# A helical minibinder against an oomycete SWIM-type domain protein

The starting design is an 89-residue minibinder that lays its first helix along a SWIM-type domain-containing protein from Oomycota, with its third helix adding contacts alongside. Every structure and effect described here comes from computer prediction, and none has been confirmed by experiment.

Target sequence: MTDALGASVLRHVLQDVKAHGGAFTETHGHLLATLSEADLQLLQSASELVERRTVTKVTAVPSGRVFFRINSLNQFHQHQHSDSFDTSMESSSGPSYYNCFDHYCSCVTFHQTTVMDPSAMCKHMVALLLADASGKCVAMTIQDVDLPKMLGPAAPDQTY

Starting binder sequence: NEKEEEELILIIYEIMYSASELSYLMKKYKKGEMNEEEEKEFIDFYYLYMKLLKKLEKKNNEKAKEILELDEEYIKAVIKIYERILKKR

At the beginning of helix 1, the binder's Glu6, Ile9 and Leu10 cover the target's Leu147, Pro148 and Leu151, and binder Glu14 forms a salt bridge with target Arg65. The helix then crosses the target's Phe101, His103 and Tyr104 and reaches the loop containing Pro118. Helix 3 meets the target's His111, Thr114 and Pro153.

Each candidate is built from the best design so far, called the reference, and compared with it.

## Contacts along helices 1 and 3

Take the binder replacement Tyr17 to Ser. It is predicted to leave binding about unchanged. Serine still touches the target's Phe101, as tyrosine does, while binder Met16 loses its contact with target Asn99. The large ring appears dispensable here, but removing it brings no gain, so the starting design remains the reference.

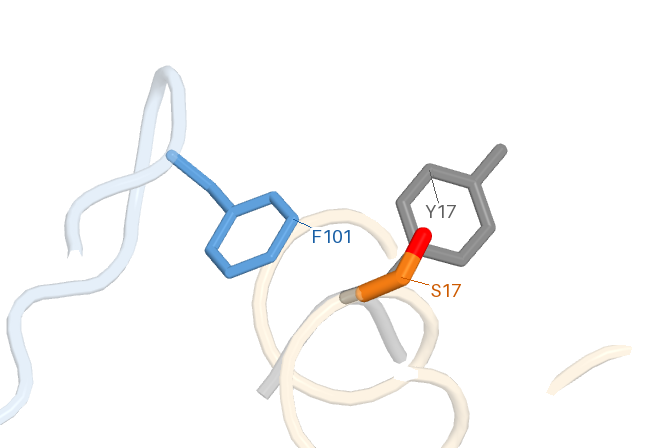
Tyr17 to Ser beside Phe101, with the old side chain in gray, the new one in orange and target residues in blue. These views use one predicted model apiece and draw its polar contacts as dashes; the discussion ignores those that don't recur across predictions.

After Lys63 to Tyr and Asp71 to Asn, both in helix 3, the binder is predicted to bind more tightly. Tyr63 keeps the lysine's contact with the target's Pro153 and adds a hydrogen bond to the backbone of Leu151. Aromatic rings generally sit well against proline. Asn71 only grazes the target's Tyr104 and His111, whereas the aspartate rests against His111. Elsewhere, binder Ser23 gains a hydrogen bond to the target's His103 backbone, and binder Tyr74 reaches target Phe110. The two replacements cannot be credited separately, and both enter the reference.

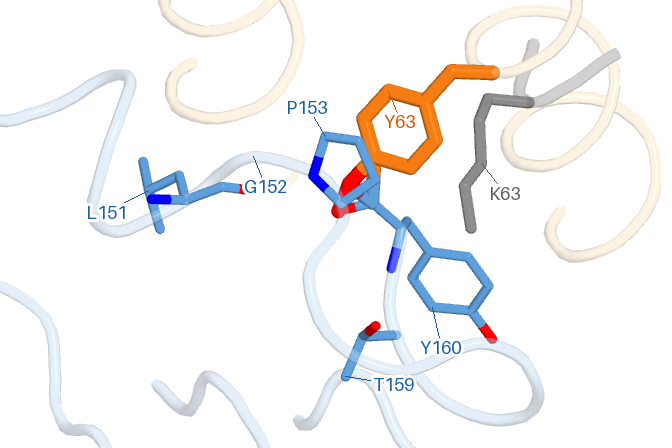
Lys63 to Tyr, shown with the target's Leu151, Gly152, Pro153, Thr159 and Tyr160.

Judged against the reference, the Ile67 to Val candidate has a predicted hold that is neither firmer nor looser. Neither side chain makes a lasting contact with the target, so trimming one carbon probably has little to disturb. Ile67 stays.

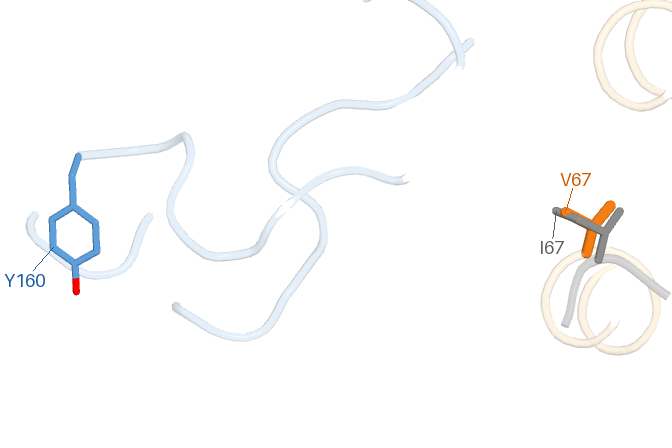
Ile67 to Val, shown with the target's Tyr160.

## The surface around Phe101 and His103

The Tyr13 to Gln variant of the binder loses a great deal of predicted affinity. In the reference, the tyrosine ring lies among the target's Arg65, Phe67, Phe101 and Leu151, and the residue hydrogen-bonds to the backbone of Val66. With glutamine, the complex cannot be modelled reliably. Glutamine can form hydrogen bonds but lacks a broad aromatic face, which suggests that filling this largely hydrophobic site matters. The reference keeps Tyr13.

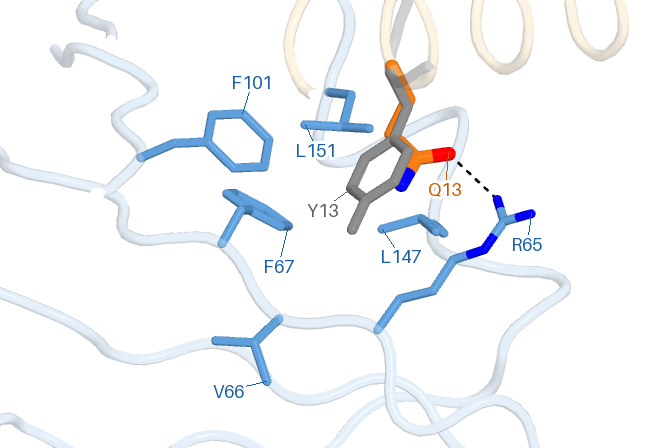
Tyr13 to Gln among the target's Arg65, Val66, Phe67, Phe101, Leu147 and Leu151.

Tyr13 to Glu together with Leu70 to Tyr is predicted to be strongly unfavorable for binding. Again no dependable arrangement of the two proteins emerges, so there are no new contacts to inspect. Glutamate removes the ring and brings a charge to the same site, while tyrosine adds bulk where Leu70 rests against the target's Val108 and His111. Given the glutamine result, losing Tyr13 could account for the whole drop, and the effect of Tyr70 is unknown. Neither replacement is kept.

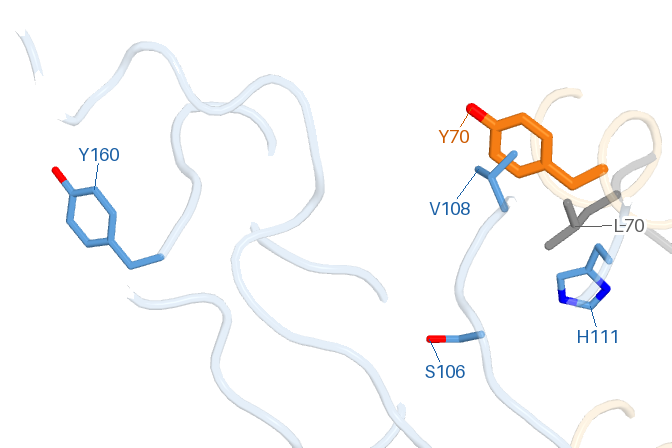
Leu70 to Tyr, shown with the target's Ser106, Val108, His111 and Tyr160.

Consider Met16 to Lys. In the prediction it hurts binding badly. Methionine fits against the target's Asn99, Phe101 and Tyr104, but the lysine candidate has no trustworthy placement on the target. Both side chains are long and flexible, so the likely problem is the charge, which is costly to shield from water between aromatic rings. Met16 stays.

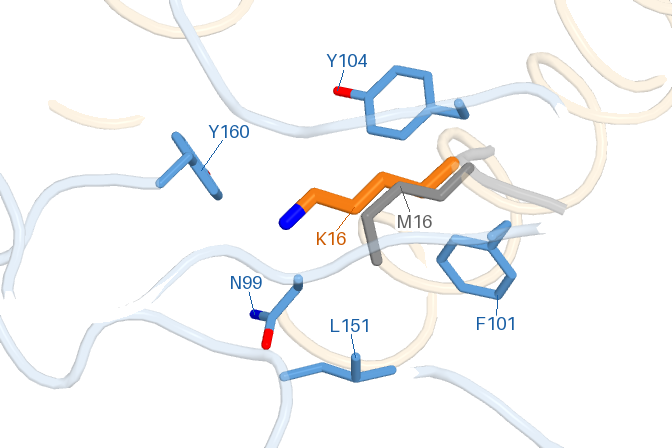
Met16 to Lys among the target's Asn99, Phe101, Tyr104, Leu151 and Tyr160.

With Ser20 to Asn, the binder is expected to bind more tightly. Serine touches the target's Phe101 and His103 and hydrogen-bonds to the His103 backbone. Asparagine preserves all of this, comes up against Tyr104, and adds hydrogen bonds to Asp102 and the Tyr104 backbone. Its amide both donates and accepts hydrogen bonds, which seems to suit the polar groups of this loop. Although binder Tyr17 slips away from Phe101, Asn20 joins the reference.

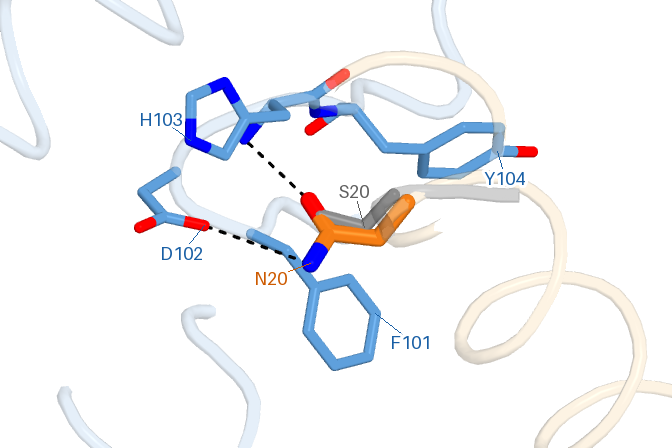
Ser20 to Asn beside the target's Phe101, Asp102, His103 and Tyr104.

Compared with the reference, the Tyr24 to Arg candidate has a firmer predicted hold on the target. Both side chains lie against the target's His103 and no new bond appears, so the contacts do not explain the gain. Arg24 is carried forward.

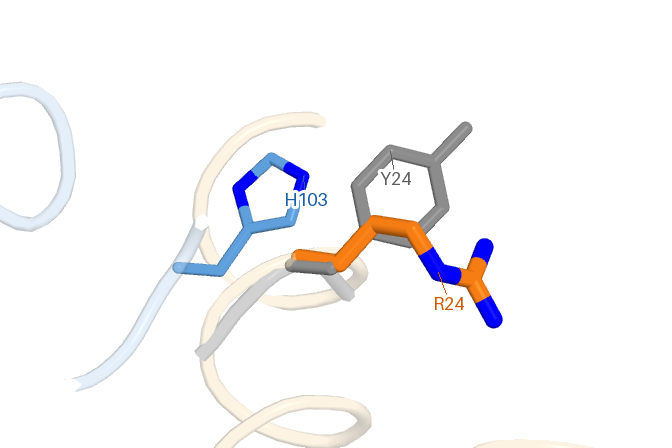
Tyr24 to Arg beside the target's His103.

## The Pro118 loop and neighboring surfaces

The Lys30 to Phe variant keeps roughly the same computed affinity. In the current reference, Lys30 forms a salt bridge with the target's Asp117 and touches Pro118. Phenylalanine retains only the proline contact. The salt bridge may be worth little, as is common for those exposed to water, or the ring may make up for it. Lys30 stays.

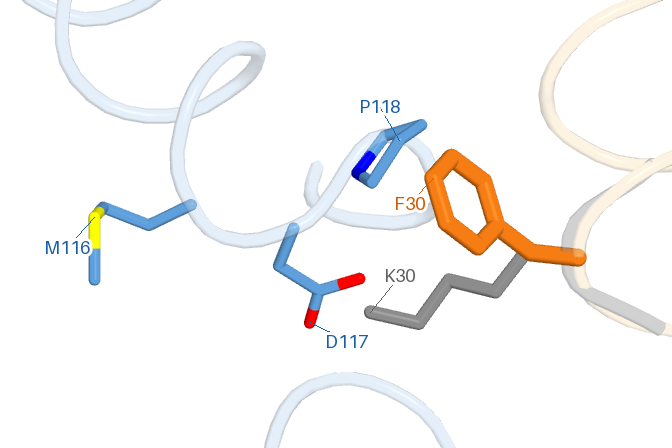
Lys30 to Phe beside the target's Met116, Asp117 and Pro118.

The combination of Lys27 to Glu, Glu73 to Lys and Tyr74 to Leu is favorable for predicted binding. Lys27 sits close to the target's Arg11, pairing two positive charges. Glutamate ends that pairing and still touches Pro118 and Ser119, though it gives up the lysine's contact and hydrogen bond with His103.

In helix 3, position 73 only brushes the target with either side chain. Leu74 loses the tyrosine's contacts with the target's Phe110 and Thr114 and just reaches Val115, while binder Leu70 gains a backbone hydrogen bond to target His111. Relief of charge repulsion is a plausible reason for the gain, but no candidate isolates it. All three replacements enter the reference.

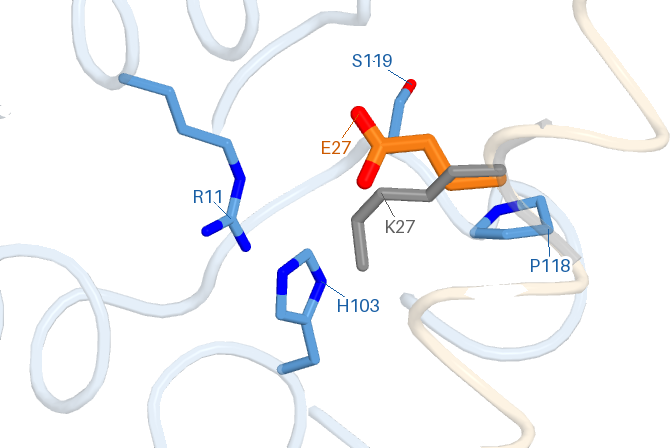
Lys27 to Glu, shown with the target's Arg11, His103, Pro118 and Ser119.

Now take Met16 to Glu, Asn20 to Glu and Glu27 to Arg together. They are predicted to weaken binding sharply. Glu16 hydrogen-bonds to the target's Asn99 and Tyr104 but loses the methionine's contacts with Phe101 and Leu151. Glu20 drops the hydrogen bonds to Asp102 and the Tyr104 backbone, and puts a negative charge near that aspartate. Arg27 brings a positive charge back beside the target's Arg11. Binder Ser23 and Tyr63 also lose their hydrogen bonds to the target's backbone, and a few new contacts elsewhere do not compensate.

Any of the three could contribute, and none is kept. The result agrees with the lysine candidate in suggesting that position 16 tolerates charge poorly.

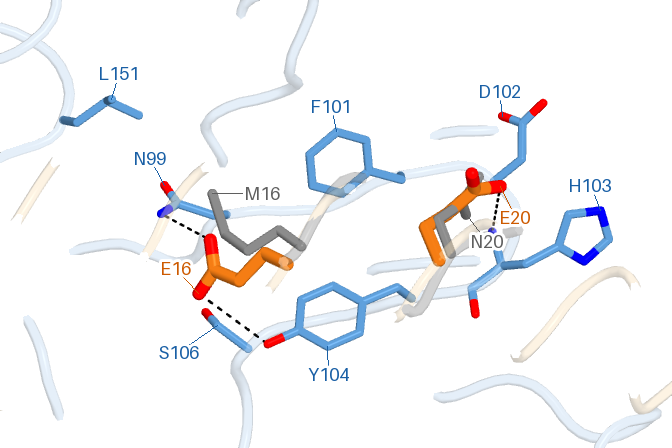
Asn20 to Glu and Met16 to Glu, shown with the target's Asn99, Phe101, Asp102, His103, Tyr104, Ser106 and Leu151.

After Met26 to Phe, Leu70 to Lys and Ala77 to Leu, the binder is expected to bind much as before. Phe26 and Leu77 touch the same target residues as their predecessors, Pro118 and Val115 respectively. Lys70 stays against His111 but trades contact with Val108 for a hydrogen bond to the Ser106 backbone. Binder Lys73 also picks up hydrogen bonds to target Gln112. These changes may be individually minor or may cancel out, and the reference is unchanged.

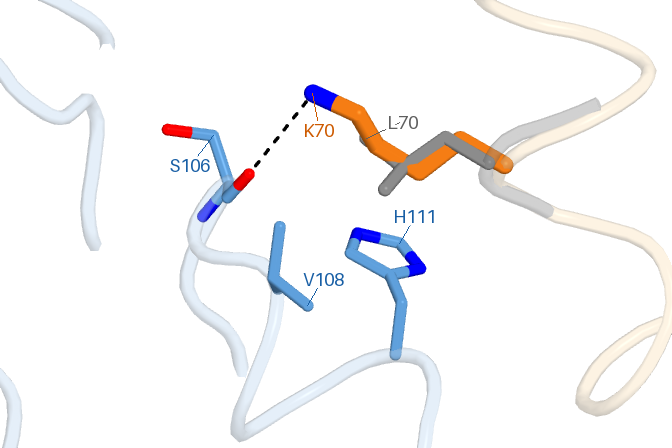
Leu70 to Lys beside the target's Ser106, Val108 and His111.

Set against the reference, the Lys30 to His candidate is predicted to hold the target about equally well. Like phenylalanine, histidine keeps the contact with the target's Pro118 and loses the salt bridge to Asp117. Two different rings giving the same result suggest that this bridge is not essential. Lys30 is retained.

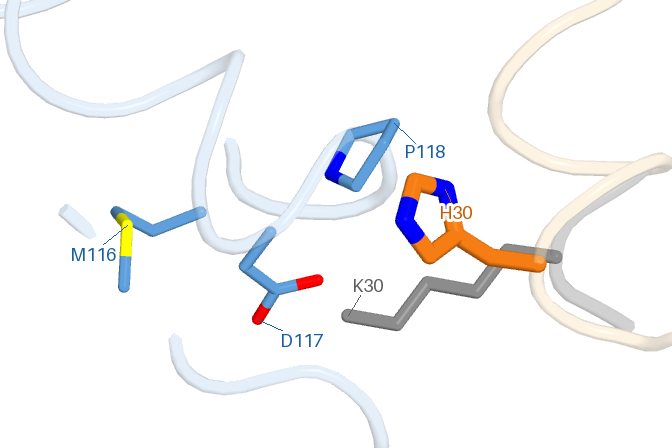
Lys30 to His beside the target's Met116, Asp117 and Pro118.

## Side chains facing Phe101 and Thr114

The Tyr17 to Val variant gains predicted affinity. In this reference the tyrosine only skims the target's Phe101, whereas valine settles against it, although binder Tyr13 loses its own contact with that ring. A compact hydrophobic side chain may fit better than a bulky tyrosine while offering more nonpolar surface than serine. Serine was tried before Asn20 and the other replacements arrived, however, so that comparison is indirect. Val17 joins the reference.

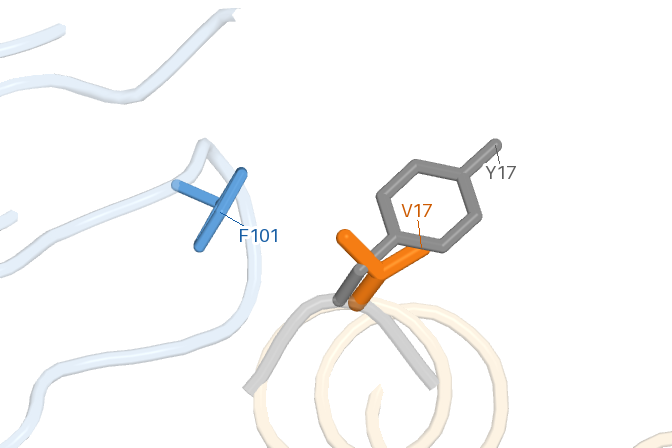
Tyr17 to Val beside the target's Phe101.

Met26 to Arg combined with Ile67 to Phe is computed to favor binding. Arg26 keeps the methionine's contact with the target's Pro118 and adds hydrogen bonds to Thr114 and to the backbones of Thr114 and Val115. Arginine's long reach and multiple donors suit the carbonyl groups left free at the end of a helix. Phe67 lightly touches target Tyr104, where isoleucine has no steady partner.

Nearby, binder Asn71 hydrogen-bonds to the target's Tyr104 and meets His111, and binder Leu74 also reaches Tyr104. Binder Ser23 loses its hydrogen bond to His103, and Ala77 leaves Val115. The arginine's bonds are an appealing explanation, but the helix 3 changes could matter too. Both replacements are kept.

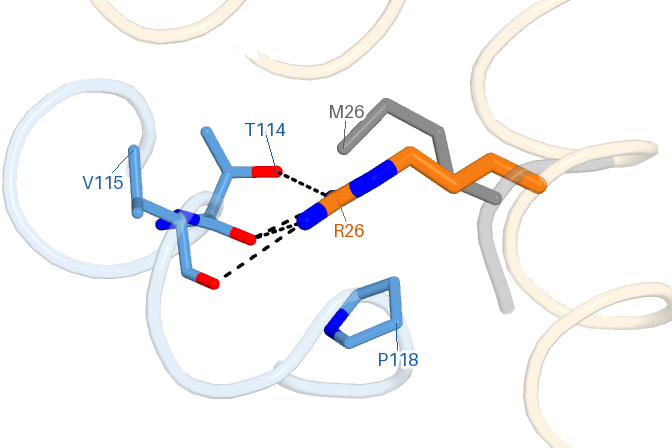
Met26 to Arg beside the target's Thr114, Val115 and Pro118.

## The assembled interface

That candidate is the best overall, with a confidently modelled interface and far stronger predicted binding than the start. It carries Val17, Asn20, Arg24, Arg26, Glu27, Tyr63, Phe67, Asn71, Lys73 and Leu74. In its model, binder Tyr13 is again in contact with target Phe101.

Final binder sequence: NEKEEEELILIIYEIMVSANELSRLREKYKKGEMNEEEEKEFIDFYYLYMKLLKKLEKKNNEYAKEFLELNEKLIKAVIKIYERILKKR

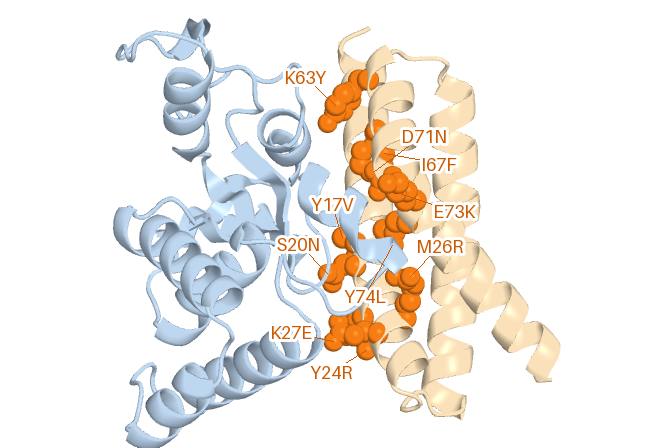
The final complex, with the target in pale blue, the binder in pale orange and side chains that differ from the start as orange spheres.

## What this target wants from a binder

The predictions favor a hydrophobic core on helix 1: tyrosine at binder position 13, methionine at 16 and a compact valine at 17, gathered around the target's Phe101. They also favor asparagine at 20, bonding to the target's Asp102 to Tyr104 loop, and arginine over tyrosine at 24 for reasons that remain unclear. The contacts of binder Glu6, Ile9, Leu10 and Glu14 persist but are untested.

Arginine at 26, glutamate at 27 and tyrosine at 63 have support only as parts of combinations, as do the other helix 3 replacements. Position 30 accepts lysine, phenylalanine or histidine.

Above all, the predictions argue against exchanging the ring at 13 for glutamine or glutamate, and against placing a charge at 16. More tentatively, they disfavor an acidic residue at 20 near the target's Asp102 and a positive one at 27 near its Arg11.